Student: The target is a transcription factor zinc-finger domain-containing protein from Myxococcia: MDCPRCSVELNEIAHEDSAVQRCAECGGIWVGDAADLNKVLLHANLPALSALGGYVNADEISGMCPACNVDLVVVEGGEKRSLAYDTCESCGGIWVDGTEDEPAAELDWKGATSQVVAFFKAFAKKK

The starting antibody Fv, numbered sequentially along each chain, is: VH: QVQLVQSGAEVKKPGASVKVSCKASGYKFTSFSINWVRQAPGQGLEWMGEIFPFDGLTYYDEKFQGRVTMTRDTSISTAYMELSRLRSDDTAVYYCARGVFPGMFIPDYWGQGTTVTVSS VL: DIQMTQSPSFLSASVGDRVTITCRASQSISKFLAWYQQKPEKAPKRLIYKASKLDSGVPSRFSGSGSGTEFTLTISSLQPEDFATYYCQQAYERPWTFGQGTKLEIK

Modelled complex:
């Protein structure tokens, strides 16, 4: 699986029967299983993906799905629609961009899921 | 290999209800949506609603609101669609189809269809 | 609701012909359009998604184009197995809606 921004190989971060993929170059995170993401969101007292909402922006070229090698779709949200994640309309996987110029070389499950939770907390805020 | 296998054909009288099952295999059931689409004889495709098996959340087309109930049993990877107060114009083939989140329905896999005939 | 209108409703063609089916949306749906093929007594089969992306295992004679409100499915050289009914479907917003279908018959 390759990073949709950097084209380098993603690193798997596993916990029990769940996993995410992380780019060490940009810090972005791929959650290829929507059930894994929903577990993370619900443990953080956020709505599951089905209830989060968002505005699809299909005119933006965003990158290729790491699993399916098809174009990703941008979903905008947060205050003034300032935040976006990417999703694959074929497999339903989710990409969240990293936020730091020089991300840590390694990140564990807690660090990766905390990054995802922080993004979706901001994404779920009212317009 | 993803499969959606539906329950068999049903013949019903007006005023009755029908419950169609859709058993999923070959993928993680809670990671995708299940949508229900019907097709009356000689007619096009009509989306009825969807369920997200992870949490049971549903969205129904307004046309069916109040008559349709979609449920699932994650222990046997099975989705259900129940349509009540049947009328003759509910005669159709009913399909389940796998969709993806978020907010997009472009099903890659369909069940074989279940024929429901509503007649006096 | 977003209405999807296909044209023509019926198309008669010969093997080897190039055929074009048009789908129009009542409002912009960007590129969130899929095309399906349905043969008698079978479930629909997805051919194209995101207006122009060919599904795995679908022959290269099928192509899709368009954005906004106007979309086209093209079969460059019609084969015997291509005689079927074709549907477009918008994936932009609920309720998900289909075109009325185009029945492609042997001339």
């Amino acid at each position: 699986m390759d990073c949709p921004r950097c084209s380098v190989e993603l690193n798997e971060i596993a916990h029990e029967d769940s996993a995410v993929q992380r780019c060490a170059e940009c810090g972005g995170i791929w959650v290829g299983d929507a059930a894994d993401l929903n577990k993370v969101l619900l443990h953080a007292n956020l709505p599951a993906l089905s209830a989060l909402g968002g505005y699809v922006n299909a005119d933006e070229i965003s990158g290729m799905c790491p699993a399916c090698n098809v174009d990703l779709v941008v979903v905008e949200g947060g205050e003034k629609r300032s935040l976006a994640y990417d999703t694959c309309e074929s497999c339903g996987g989710i990409w969240v961009d990293g936020t730091e110029d020089e991300p840590a070389a390694e990140l564990d499950w807690k660090g990766a899921t905390s990054q995802v939770v922080a993004f979706f907390k901001a994404f779920a805020k009212k317009k | 290999q993803v499969q959606l296998v539906q329950s068999g054909a049903e013949v019903k009288k007006p005023g009755a209800s029908v419950k169609v099952s859709c058993k999923a295999s070959g993928y993680k059931f809670t990671s995708f949506s299940i949508n229900w689409v019907r097709q009356a004889p000689g007619q096009g495709l009509e989306w009825m609603g969807e369920i997200f098996p992870f949490d049971g959340l549903t969205y129904y087309d307004e046309k069916f609101q109040g008559r349709v109930t979609m449920t699932r049993d994650t222990s046997i990877s099975t989705a259900y669609m129940e349509l009540s107060r049947l009328r003759s114009d509910d005669t159709a083939v009913y399909y389940c189809a796998r969709g993806v989140f978020p907010g997009m329905f472009i099903p890659d896999y369909w069940g074989q269809g279940t024929t429901v005939t509503v007649s006096s | 609701d977003i209405q999807m209108t296909q044209s023509p409703s019926f198309l008669s063609a010969s093997v080897g012909d190039r055929v074009t089916i048009t789908c129009r949306a009542s409002q912009s749906i960007s590129k969130f359009l899929a095309w399906y093929q349905q043969k008698p007594e079978k479930a629909p089969k997805r051919l194209i998604y995101k207006a122009s992306k060919l599904d795995s295992g679908v022959p290269s004679r099928f192509s899709g184009s368009g954005s906004g409100t106007e979309f086209t499915l093209t079969i460059s050289s019609l084969q015997p197995e291509d005689f079927a009914t074709y549907y477009c479907q918008q994936a932009y917003e609920r309720p998900w809606t289909f075109g009325q279908g185009t029945k492609l018959e042997i001339k």

All structures and binding effects here are model predictions, not experimental findings.

Does the heavy-chain edit H:F54→N strengthen the binder's hold on the target?

Tutor: The starting design has no reliable placement, so H:F54's partners are unknown. Predicted binding gets weaker. The variant cannot be placed either, leaving the loss unexplained.

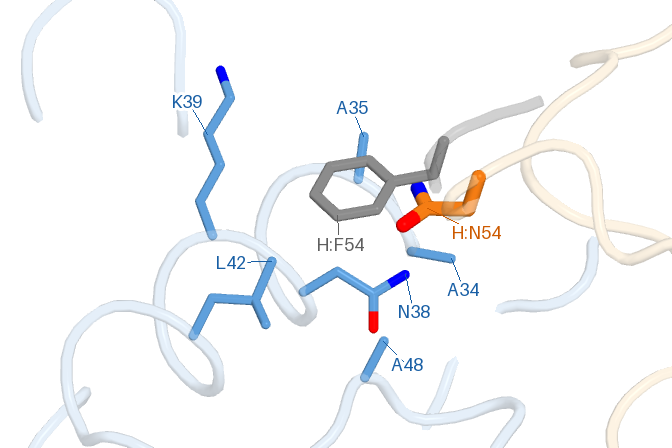
H:F54→N near target N38, K39 and L42, with the old side chain gray, the new one orange and target residues blue. Only one of the repeated predictions is pictured each time, with dashes for its possible hydrogen bonds; some don't hold up in repeat predictions, and the text doesn't count them.

Student: Is H:F101→Y, in CDR-H3, likely to strengthen binding?

Tutor: H:F101's contacts are also unknown, but yes, likely. The complex now has a well-defined pose, with tyrosine against target A34, L49 and S50 and hydrogen-bonded to N38. Its hydroxyl probably anchors the loop. This becomes the template, the design that edits build on.

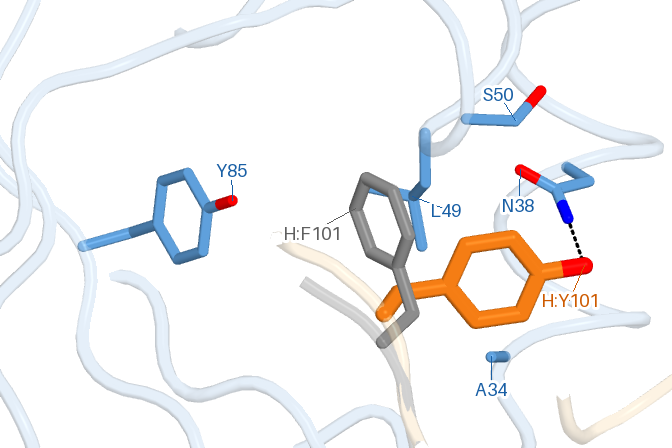
H:F101→Y with target A34, N38, L49 and S50.

Student: Is H:F54→L expected to increase affinity?

Tutor: In the template, this CDR-H2 ring rests on target helix residues A35, N38, K39 and L42. No, a large decrease is expected, and the pose becomes uncertain. Since asparagine also loses, the helix seems to need a broad aromatic face.

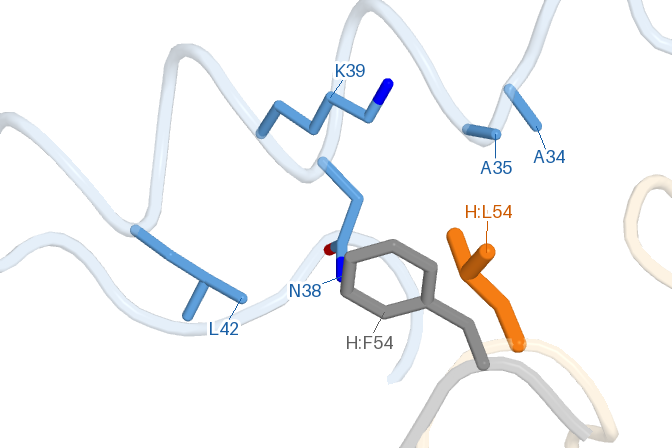
H:F54→L with target A35, N38, K39 and L42.

Student: Does H:Y59→F tighten the hold?

Tutor: This CDR-H2 tyrosine hydrogen-bonds to the backbone of target S50. No, predicted binding stays roughly where it was. Phenylalanine only grazes S50, while on the light chain L:F32 gains contact with target N57. The bond may be worth little, or its loss offset. The template keeps tyrosine.

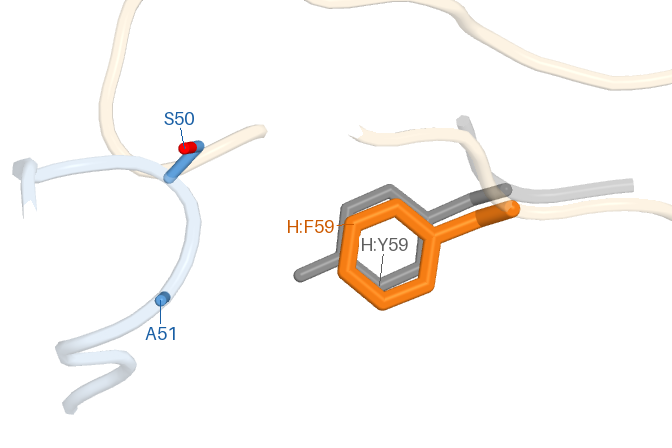
H:Y59→F with target S50 and A51.

Student: Is H:V100→F likely to help?

Tutor: The valine, in CDR-H3, sits against target E89 and G92. No, the edit probably weakens binding. The ring keeps E89 but trades G92 for S90, and L:Y49 also reaches E89. A compact side chain may fit better beside the glycine.

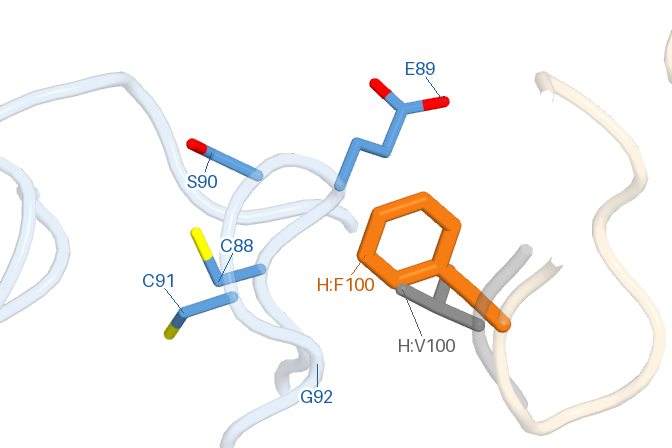
H:V100→F with target E89, S90 and G92.

Student: Should we expect higher affinity from H:K28→L?

Tutor: This CDR-H1 lysine forms salt bridges with target D33 and D36 and touches A35, though it lies near the positive K39. No, a decrease is expected. Leucine merely brushes D33 and A35. Losing the salt bridges presumably outweighs a contact gained between L:Y49 and target E89.

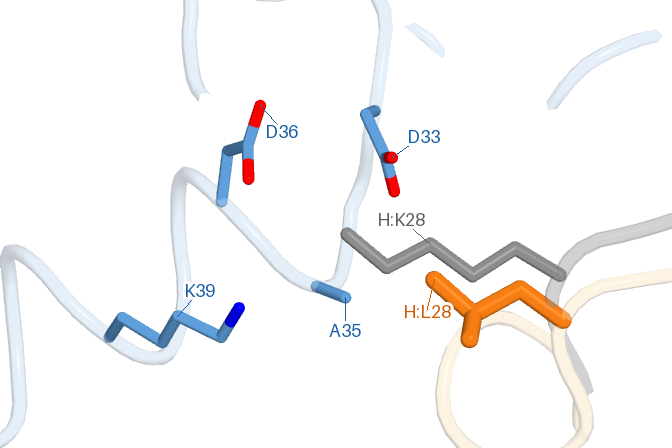
H:K28→L with target D33, A35, D36 and K39.

Student: Does H:S31→D strengthen the grip?

Tutor: The serine, also in CDR-H1, hydrogen-bonds to target D33. No, modelled binding gets far weaker. No dependable pose remains, but placing one carboxylate beside another plausibly turns a hydrogen bond into repulsion.

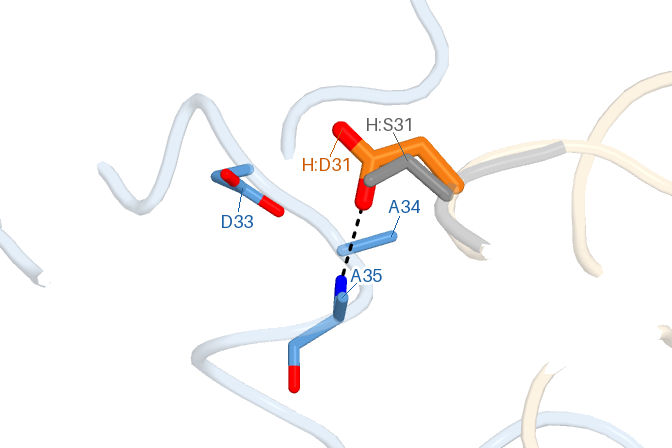
H:S31→D with target D33, A34 and A35.

Student: Is H:K28→R likely to improve binding?

Tutor: The lysine, again, pairs with target D33 and D36. Yes, an improvement is likely, and arginine enters the template. It keeps both bridges, the A35 contact and the proximity to K39, so the contacts alone don't explain the gain. Its broader charged group may span the aspartates more comfortably.

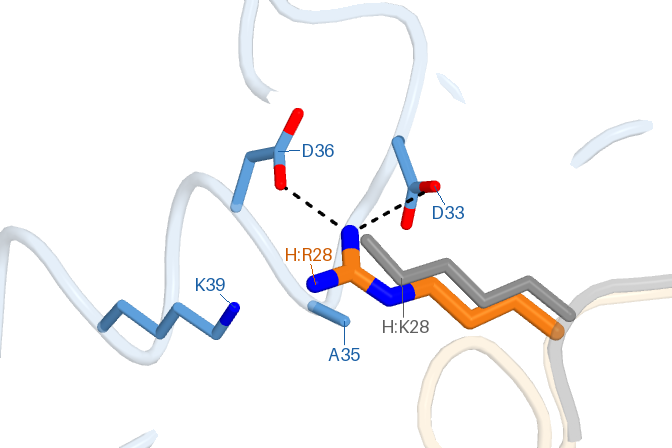
H:K28→R with target D33, A35, D36 and K39.

Student: Is the reversal H:Y101→F expected to raise affinity in this template?

Tutor: The tyrosine lies against target A34, L49 and S50 and hydrogen-bonds to N38. No, a decrease is expected. Phenylalanine preserves the packing but loses the bond, which supports the hydroxyl as the source of the earlier gain.

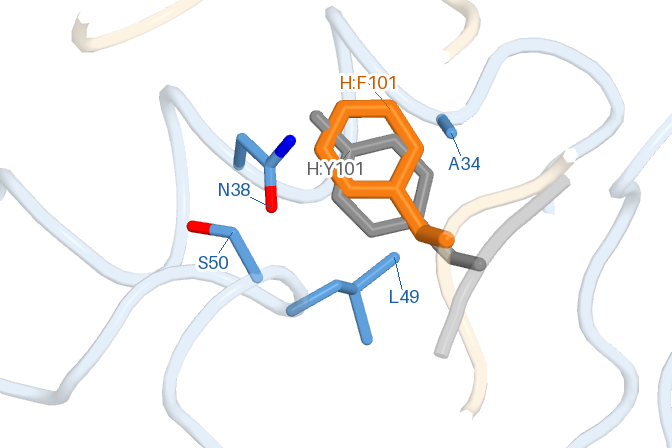
H:Y101→F with target A34, N38, L49 and S50.

Student: Does H:R28→Y make the binder hold more firmly?

Tutor: The arginine bridges to target D33 and D36 and leans on A35. No, predicted binding gets much weaker. Tyrosine makes only glancing contact with D33. Together with the leucine round, this suggests that the position needs positive charge and that bulk is no substitute.

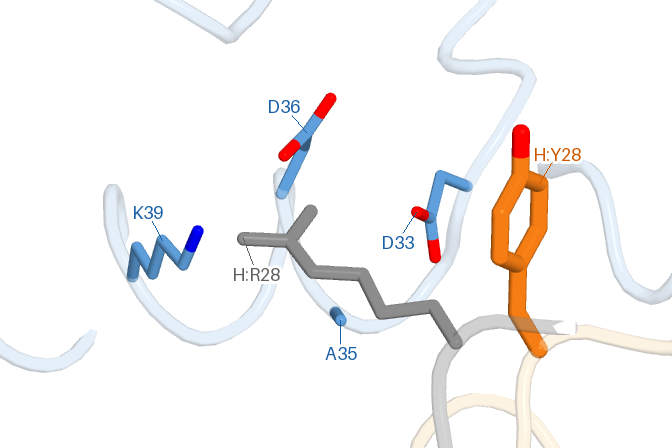
H:R28→Y with target D33, A35, D36 and K39.

Student: Is L:F32→L likely to strengthen binding?

Tutor: This CDR-L1 ring contacts target V56, A58 and V73. Yes, likely, and the template takes the edit. Leucine keeps V56 and A58 but gives up V73, and H:F54 loses contact with target A48. Those losses don't explain a gain, though a smaller hydrophobic group might sit with less strain.

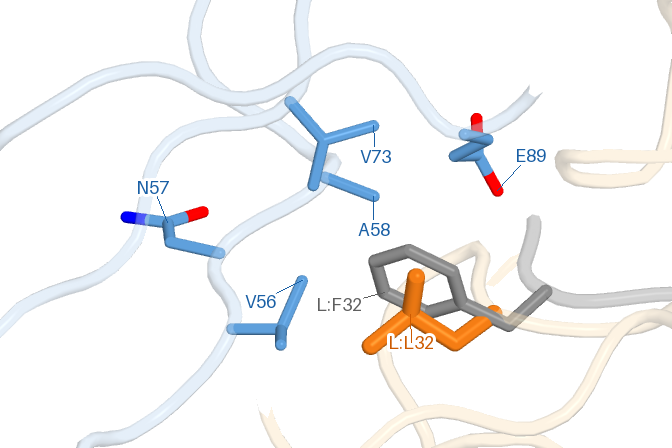
L:F32→L with target V56, A58 and V73.

Student: Is an affinity increase expected from L:K50→R?

Tutor: The lysine, in CDR-L2, only skims target A58, D71, L72, V73 and E89. Yes, an increase is expected, so the template is updated. Arginine settles against A58, V73 and E89 and forms a salt bridge with E89, probably thanks to its reach and flat charged tip. Elsewhere, H:R28 gains packing against target D33, and L:Y49 against E89.

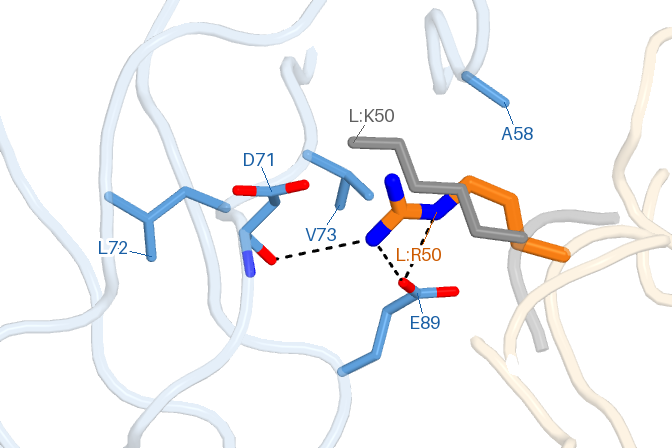
L:K50→R with target A58, V73 and E89.

Student: Does H:T30→L strengthen the hold?

Tutor: This CDR-H1 threonine hardly reaches target A35. No, computed binding stays about the same. Leucine makes equally faint contact, suggesting a peripheral position. Threonine stays.

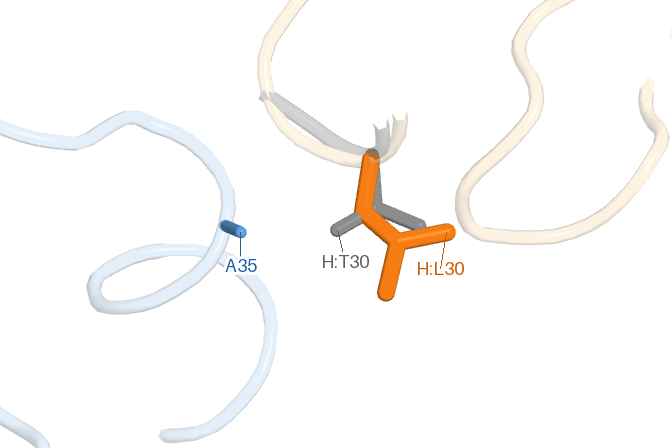
H:T30→L with target A35.

Student: Is H:L57→I likely to tighten binding?

Tutor: The leucine, in CDR-H2, covers target S50 and A51. No, the edit is probably neutral. Isoleucine retains only S50, so the A51 contact seems to matter little. The template is unchanged.

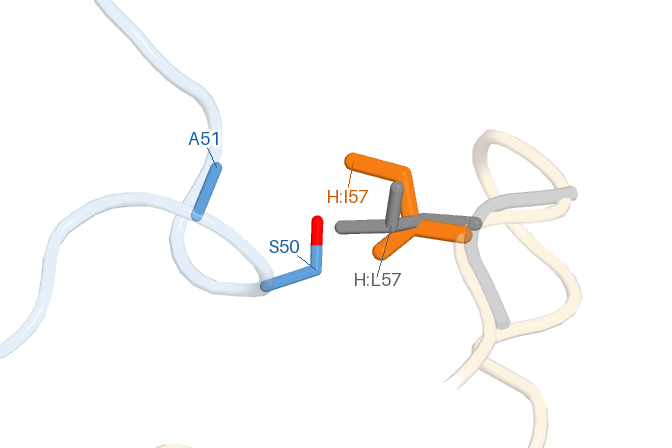
H:L57→I with target S50 and A51.

Student: Is L:S30→F expected to increase affinity?

Tutor: This CDR-L1 serine hydrogen-bonds to target D59. No, a decrease is expected. Phenylalanine scarcely meets D59, and its ring cannot replace the hydrogen bond, which likely accounts for the loss.

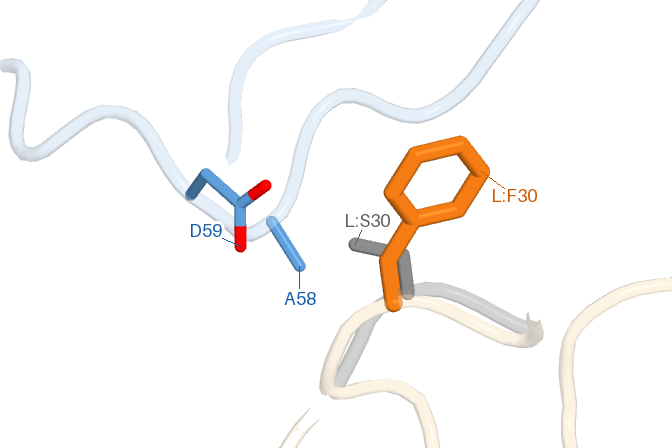
L:S30→F with target A58 and D59.

Student: Which design comes out best overall?

Tutor: The one carrying H:K28→R + H:F101→Y + L:F32→L + L:K50→R, which is predicted to bind far better than the start, with a confidently modelled interface: VH: QVQLVQSGAEVKKPGASVKVSCKASGYRFTSFSINWVRQAPGQGLEWMGEIFPFDGLTYYDEKFQGRVTMTRDTSISTAYMELSRLRSDDTAVYYCARGVYPGMFIPDYWGQGTTVTVSS VL: DIQMTQSPSFLSASVGDRVTITCRASQSISKLLAWYQQKPEKAPKRLIYRASKLDSGVPSRFSGSGSGTEFTLTISSLQPEDFATYYCQQAYERPWTFGQGTKLEIK

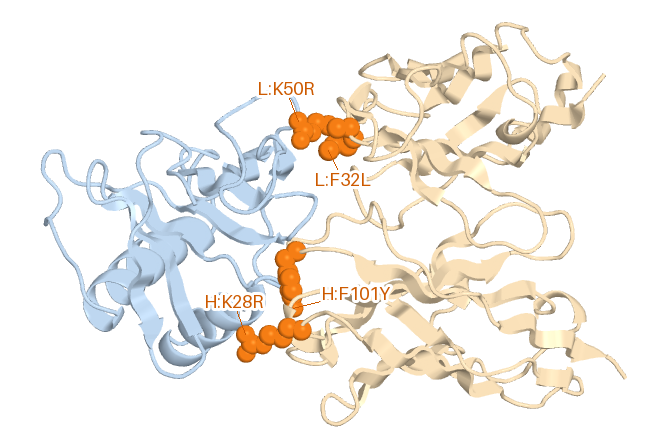
The whole final complex, with the target pale blue, the binder pale orange and side chains that differ from the start as orange spheres.

Student: What does this target want from a binder?

Tutor: The predictions favor positive charge facing its acidic residues: arginine at H:28 for target D33 and D36, and at L:50 for E89. Around target N38 they favor aromatics, with phenylalanine at H:54 lying along the helix and tyrosine at H:101 supplying a hydrogen bond. Serines at H:31 and L:30 suit target D33 and D59, while modest hydrophobic residues, valine at H:100 and leucine at L:32, do better than phenylalanine.

Other modelled contacts, including L:K53 with target D71 and H:M104 with V56 and E89, go untested. The edits at H:30, H:57 and H:59 make little predicted difference.

The predictions argue most strongly against putting an acid beside target D33, removing the ring at H:54 or giving up the positive charge at H:28.